# Mutating a minibinder against a DUF2591 protein

The target is a DUF2591 domain-containing protein from Enterobacteriaceae.

Target sequence: MKIKTEELRGDLLDLAVALAVGEIRPRINLGGGCVVSNGHSLHRFYPSSEWQHGGPLIEAHSPVITICQAKIRTEISTFEDDVSKTGIGYGLTYLESFCRALVSLKLGDEVNIPDELTA

Starting binder: MTAKEELKKFVEEYKKYGSELESFDEIKKLMRKIAKGIKNKELLKLIKEAIEEEDPQEELNKLVVKFGLN

A model of the two together, with the target as the first chain:
Amino acid sequence: MKIKTEELRGDLLDLAVALAVGEIRPRINLGGGCVVSNGHSLHRFYPSSEWQHGGPLIEAHSPVITICQAKIRTEISTFEDDVSKTGIGYGLTYLESFCRALVSLKLGDEVNIPDELTA
Amino acid sequence: MTAKEELKKFVEEYKKYGSELESFDEIKKLMRKIAKGIKNKELLKLIKEAIEEEDPQEELNKLVVKFGLN
Repeated sequence: MKIKTEELRGDLLDLAVALAVGEIRPRINLGGGCVVSNGHSLHRFYPSSEWQHGGPLIEAHSPVITICQAKIRTEISTFEDDVSKTGIGYGLTYLESFCRALVSLKLGDEVNIPDELTA
Repeated sequence: MTAKEELKKFVEEYKKYGSELESFDEIKKLMRKIAKGIKNKELLKLIKEAIEEEDPQEELNKLVVKFGLN
């Protein structure tokens, strides 16, 4: 499915983050919730709602976070091989805003999520 | 009952116990237990094939998409 990054939320936002950062075999579990694999087991991956999962990603990407009225805005910029890239995301929480910015940076402002990952 | 309807029941039963399982071995064990109730031979074959893969839950997701249950 194609979906705008700004419209990602909940499990789909978590899945998009997993795709963006290259987690192994990410998907929505049949009972709900994003999971990733380590080859022997599944692990829950909730970067948009669980600080223990999202916090390390924030630390690794050094975002600029600002508050605009009732919204939180996150900007993540990279500069590699003379190429500058920027991802911007908004949300009602720091984690949501950051996750959308990270997905925007890595996958763009519209993402294609394979249907088999959301069963 | 159609294969699609049996798979839907399989998935509903899986969700009761499987959503908290993390071990691939325990997931396979649960799927084998539920598979005993499947009467459609073609579906049973597909589920047995999924159980033997490295990540049986990923393969079950693919079956769900194949049968249009997503």

Every structure and effect described here comes from computational prediction, and none has been measured.

## 1. E22M

Binder E22 sits in the loop before helix 2, where its backbone hydrogen bonds to the backbone of target L42. With E22M, predicted binding is weaker than for the starting design, which remains the running best.

The mutant cannot be placed reliably on the target. Methionine could make the same backbone bond, so that contact alone doesn't explain the loss.

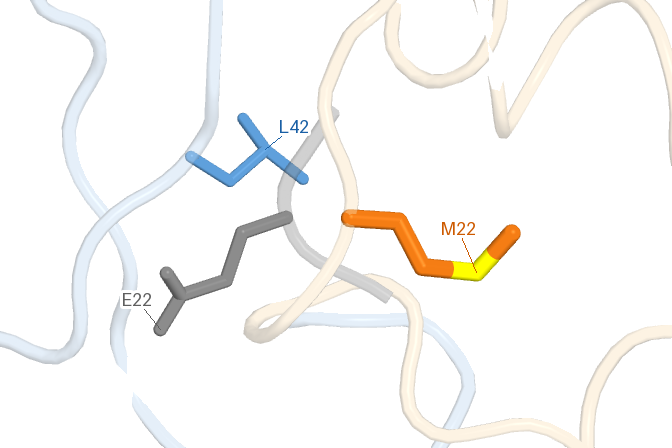
E22M beside target L42, with the old side chain in gray, the new one in orange and target residues in blue. Throughout, dashed lines are the polar contacts of just the one model drawn; the text follows the consensus of the predictions, so the two can differ.

## 2. N61Q

N61, in binder helix 4, rests against target L30 and A119. The predicted consequence of N61Q for complex formation is a gain, and this mutant becomes the running best.

Q61 keeps those contacts, packs against target R27, and hydrogen bonds to both R27 and the backbone of I28. Elsewhere, binder Q57 picks up target L42, while binder V64 loses A119. Glutamine is one methylene longer than asparagine, which probably brings its amide within reach of the target strand.

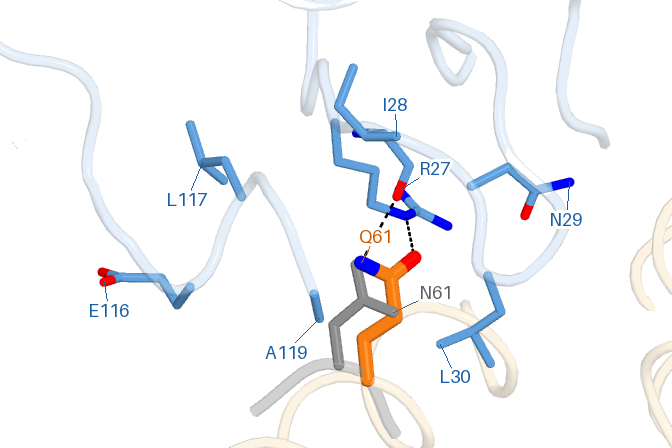
N61Q with target R27, I28, L30 and A119.

## 3. E22M

In the N61Q background, binder E22 packs against target L42 as well as pairing with its backbone. The model suggests that E22M leaves affinity lower than before, so glutamate stays.

M22 only grazes target S41 and L42, and the backbone pairing is gone. Binder S19 loses its backbone hydrogen bonds to target N29 and R44, though it bonds to N29 in another way, and binder E20 gains contacts with both. Glutamate may help the loop hold a shape that fits the target strand, which would also account for the first mutant.

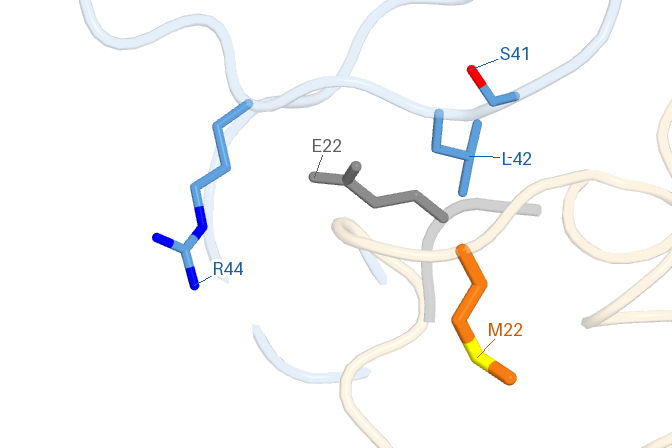
E22M near target S41, L42 and R44.

## 4. F24Q

F24, in binder helix 2, lies across target G39, H40, S41 and L42 and makes a backbone-to-backbone hydrogen bond with H40. Versus the running best, F24Q is predicted to bind far worse, and it is dropped.

No dependable complex emerges. The ring offers a broad, flat surface to this target loop and the adjoining leucine, and a flexible polar side chain is probably a poor substitute.

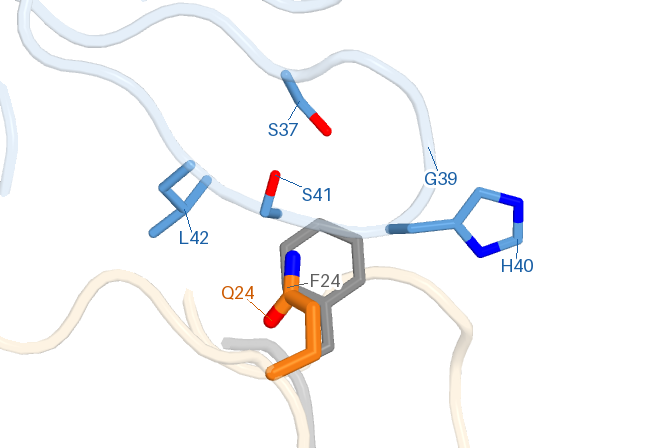
F24Q with target S37 and the stretch from G39 to L42.

## 5. I34K

Binder I34 is in helix 2 and has no consistent contact with the target. For I34K, the prediction is improved binding, so the running best now carries I34K/N61Q.

K34 makes no lasting contact either. The gains appear elsewhere: binder E20 forms a salt bridge with target R44, and binder E58 packs against target R25. Lysine might subtly change how the binder's helices settle, but the contacts don't show how the effect is transmitted.

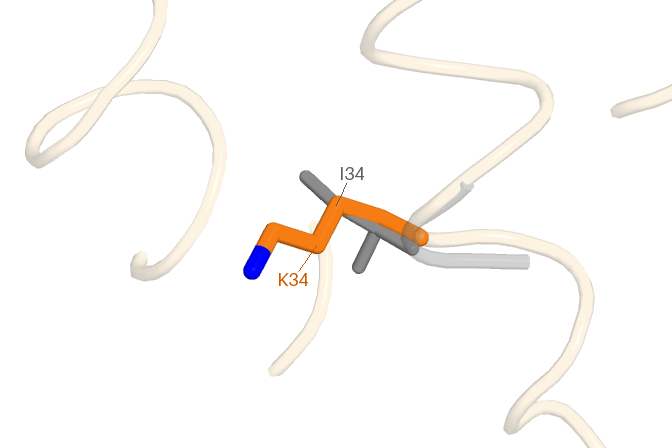
I34K, with no target residue close enough to be drawn.

## 6. F24N

This mutant puts asparagine in place of the binder ring that covers target G39 through L42. F24N brings a large predicted loss in complex formation, and phenylalanine stays.

As with glutamine, the binder has no convincing placement. Either amide residue could in principle keep the backbone bond to target H40, so the likely problem is the missing hydrophobic bulk.

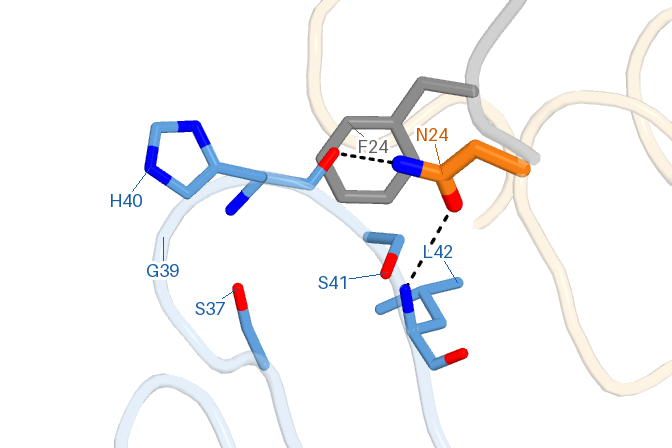
F24N alongside target G39, H40, S41 and L42.

## 7. L60F

L60, in binder helix 4, packs against target L30, a loop residue also touched by binder Y14, K15 and Q61. The model puts affinity lower with L60F, so the running best is unchanged.

F60 still contacts L30, and the contacts alone don't account for the drop. Leucine's size and branched shape may simply fit this cluster better than a rigid ring does.

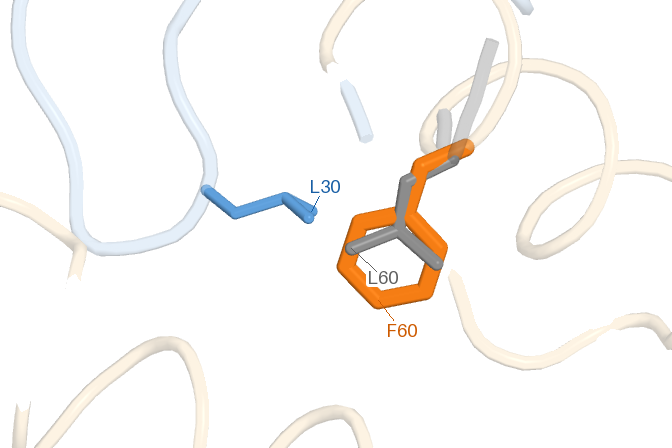
L60F next to target L30.

## 8. Q61F

In the running best, binder Q61 packs against target R27, L30 and A119 and hydrogen bonds to the backbone of I28, E116 and L117. Against that design, Q61F is expected to bind far worse and is discarded.

The prediction settles on no trustworthy arrangement. A phenyl ring cannot hydrogen bond to those backbone groups, and it may be too bulky for the space between the target's strand and C-terminal helix.

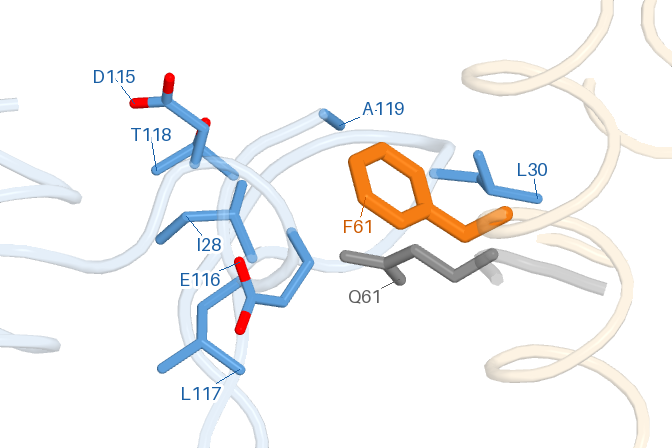
Q61F among target I28, L30 and D115 through A119.

## 9. D55L

Binder D55, in the loop leading into helix 4, forms a salt bridge with target R27. The call for D55L is a severe weakening of predicted binding, so aspartate is kept.

There is no reliable bound structure to inspect. Leucine removes the charge that complements the arginine, which is the simplest explanation. An aspartate just ahead of a helix can also cap it, so local structure may suffer too.

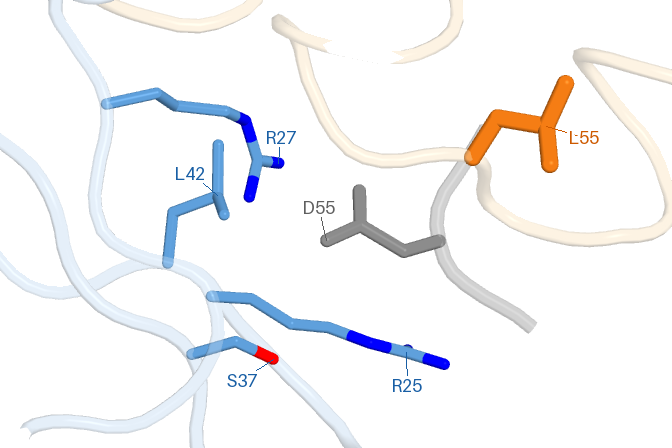
D55L laid onto the earlier design's pose, with target R25, R27, S37 and L42.

## 10. L60K

Here lysine replaces the binder leucine that rests on target L30. The computed effect of L60K on complex formation is a large loss, and L60 stays.

The mutant finds no credible position on the target. Putting a charge into a hydrophobic contact is probably costly. Phenylalanine, which keeps the site nonpolar, does less predicted harm, suggesting that hydrophobicity matters most here and shape refines the fit.

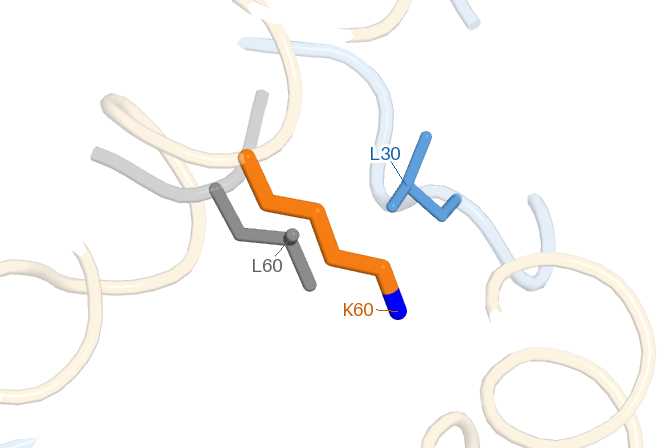
L60K beside target L30.

## 11. Q61H

Histidine takes the place of binder Q61, which links target R27, I28 and L30 with the C-terminal helix. The model suggests that Q61H leaves affinity much lower than before, so it is not carried forward.

H61 packs against target L30, L117 and A119 and keeps the hydrogen bond to the E116 backbone. It loses R27 and the backbone bonds to I28 and L117, while binder E58 comes away from target R25. Polarity alone seems insufficient: the ring probably cannot position its hydrogen bonding groups as the flexible amide does.

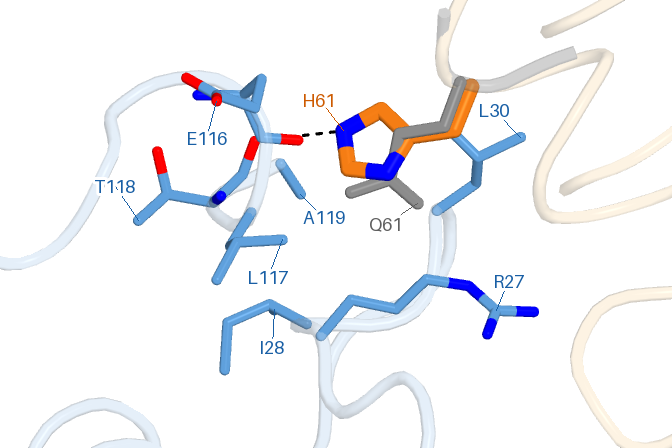
Q61H with target R27, I28, L30, E116, L117 and A119.

## 12. Q57N

Q57, in binder helix 4, hydrogen bonds to target R27 and N29 and packs against L42. Q57N is predicted to bind about as well as the running best, which keeps its glutamine.

N57 has the same partners. They appear close enough for either amide to reach, so this position tolerates a shorter side chain.

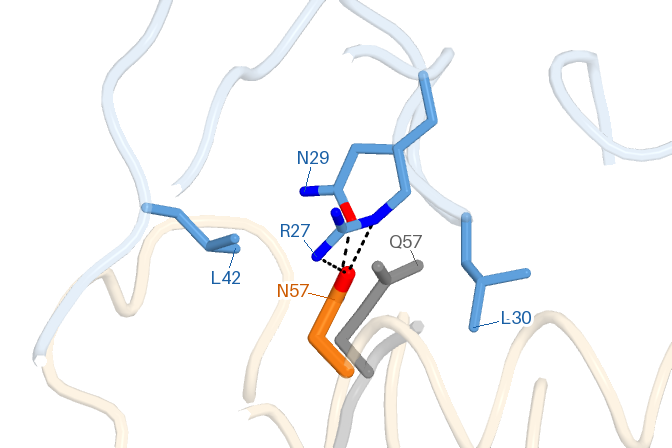
Q57N near target R27, N29 and L42.

## 13. Q61L

This mutation puts leucine at binder position 61, where glutamine combines packing with hydrogen bonds to the target backbone. Predicted binding for Q61L is weakened relative to the running best, and Q61 remains.

L61 packs against target R27, L30, E116, L117 and A119 but makes no hydrogen bonds, and binder E58 again loses target R25. The extra packing apparently cannot replace the amide's bonds. Leucine does less predicted damage than phenylalanine or histidine, perhaps because the site accommodates it more easily than a ring.

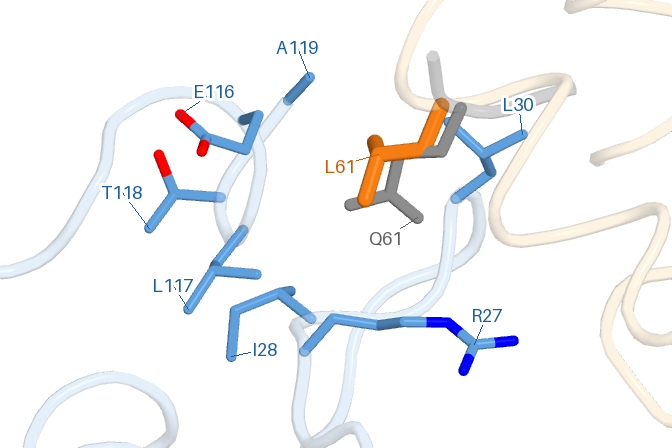
Q61L surrounded by target R27, I28, L30, E116, L117 and A119.

## 14. E20S

Binder E20, in the loop after helix 1, forms a salt bridge with target R44. E20S makes essentially no difference to predicted complex formation, and the running best keeps E20.

S20 only brushes R44. The salt bridge therefore seems to contribute little, as is common for charge pairs exposed to water. That also makes it a doubtful explanation for the gain from I34K.

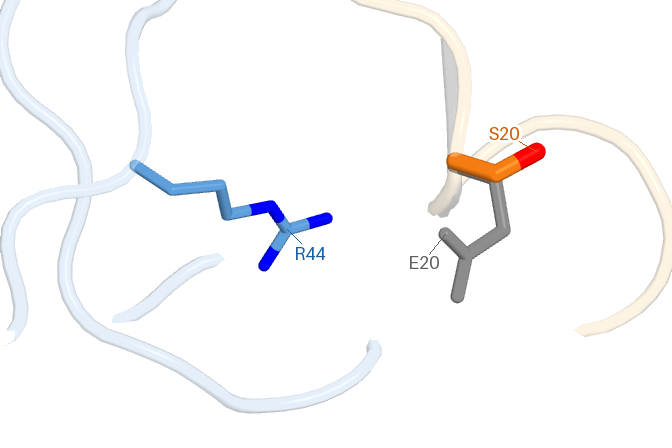
E20S next to target R44.

## 15. E58F

E58, in binder helix 4, packs against target R25 and R27 and forms a salt bridge with R25. The model suggests higher affinity with E58F, making I34K/E58F/N61Q the running best.

F58 gives up the salt bridge but keeps the packing and extends it to target E116 and L117. Binder D55 also gains packing against R25 and a hydrogen bond to target S37. Aromatic rings sit well against arginine side chains, and this one probably buries more surface while binder E54 and D55 still supply negative charge nearby.

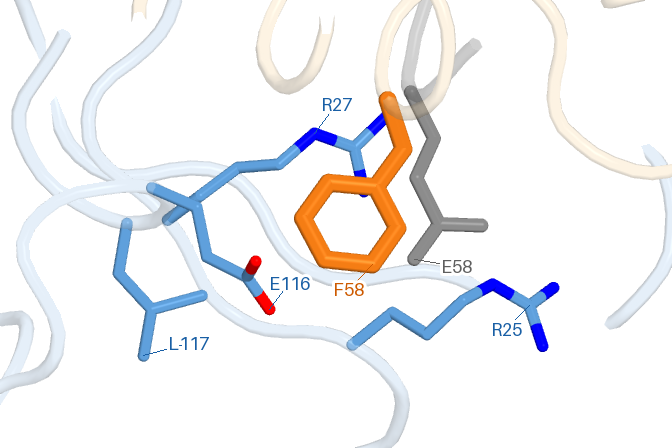
E58F with target R25, R27, E116 and L117.

## 16. Q61N

With F58 in place, binder Q61 hydrogen bonds to the backbone of target I28 and E116 and packs against L30 and A119. Q61N restores the starting residue. Versus the running best, it is predicted to bind worse, so glutamine is retained.

N61 keeps the E116 bond and the A119 contact but loses I28 and L30. Binder E22 and Q57 stop packing against target L42, and Q57 loses its bond to N29. New contacts from binder V11 to L30 and binder I27 to L42 apparently don't compensate. The shorter amide seems unable to span the site, consistent with the earlier gain from N61Q.

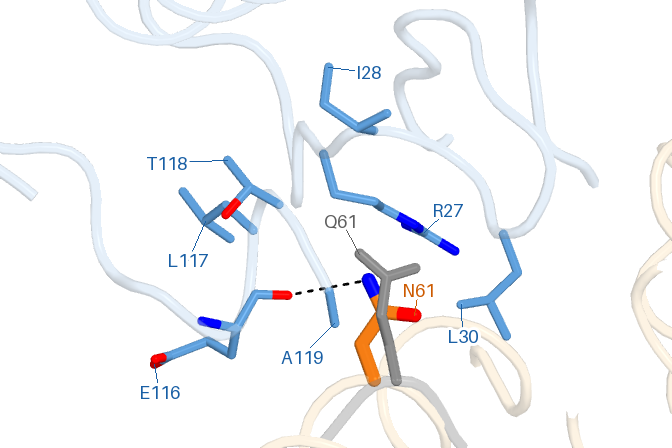
Q61N with target R27, I28, L30, E116 and A119.

## What this target wants from a binder

The best design overall is I34K/E58F/N61Q. It has a confidently modelled interface and is predicted to bind far better than the starting design.

Final sequence: MTAKEELKKFVEEYKKYGSELESFDEIKKLMRKKAKGIKNKELLKLIKEAIEEEDPQFELQKLVVKFGLN

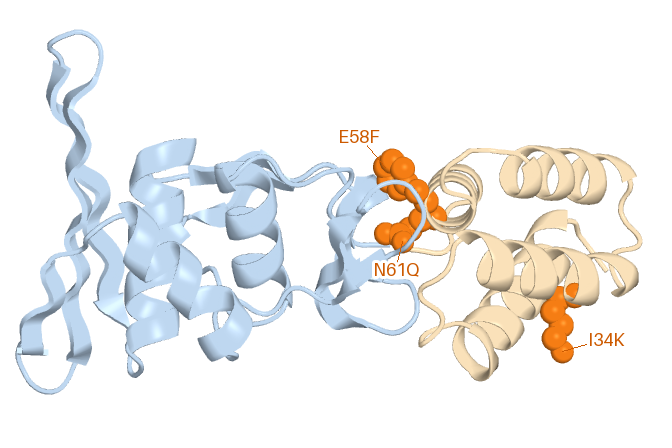
The whole final complex, with the target in pale blue, the binder in pale orange and the changed side chains as orange spheres.

The predictions favor hydrophobic side chains at three binder positions: phenylalanine at 24 over target G39 through L42, leucine at 60 against target L30, and phenylalanine at 58 between the target's R25/R27 pair and its C-terminal helix. Binder Y14 and K15 also cover L30, and V64, V65 and N70 touch the C-terminal helix, though none of these is tested by mutation.

Among the polar positions, the predictions favor glutamine at 61, long enough to bridge the backbones of target I28 and E116, and aspartate at 55, facing target R25 and R27. They also prefer glutamate to methionine at 22, where the binder loop pairs with target L42, and lysine to isoleucine at 34, for reasons that remain unclear. Position 57 accepts either amide, and position 20 can do without its charge.

The changes to avoid, by these predictions, are amides at 24, leucine at 55, lysine or phenylalanine at 60, and rings, leucine or the shorter amide at 61.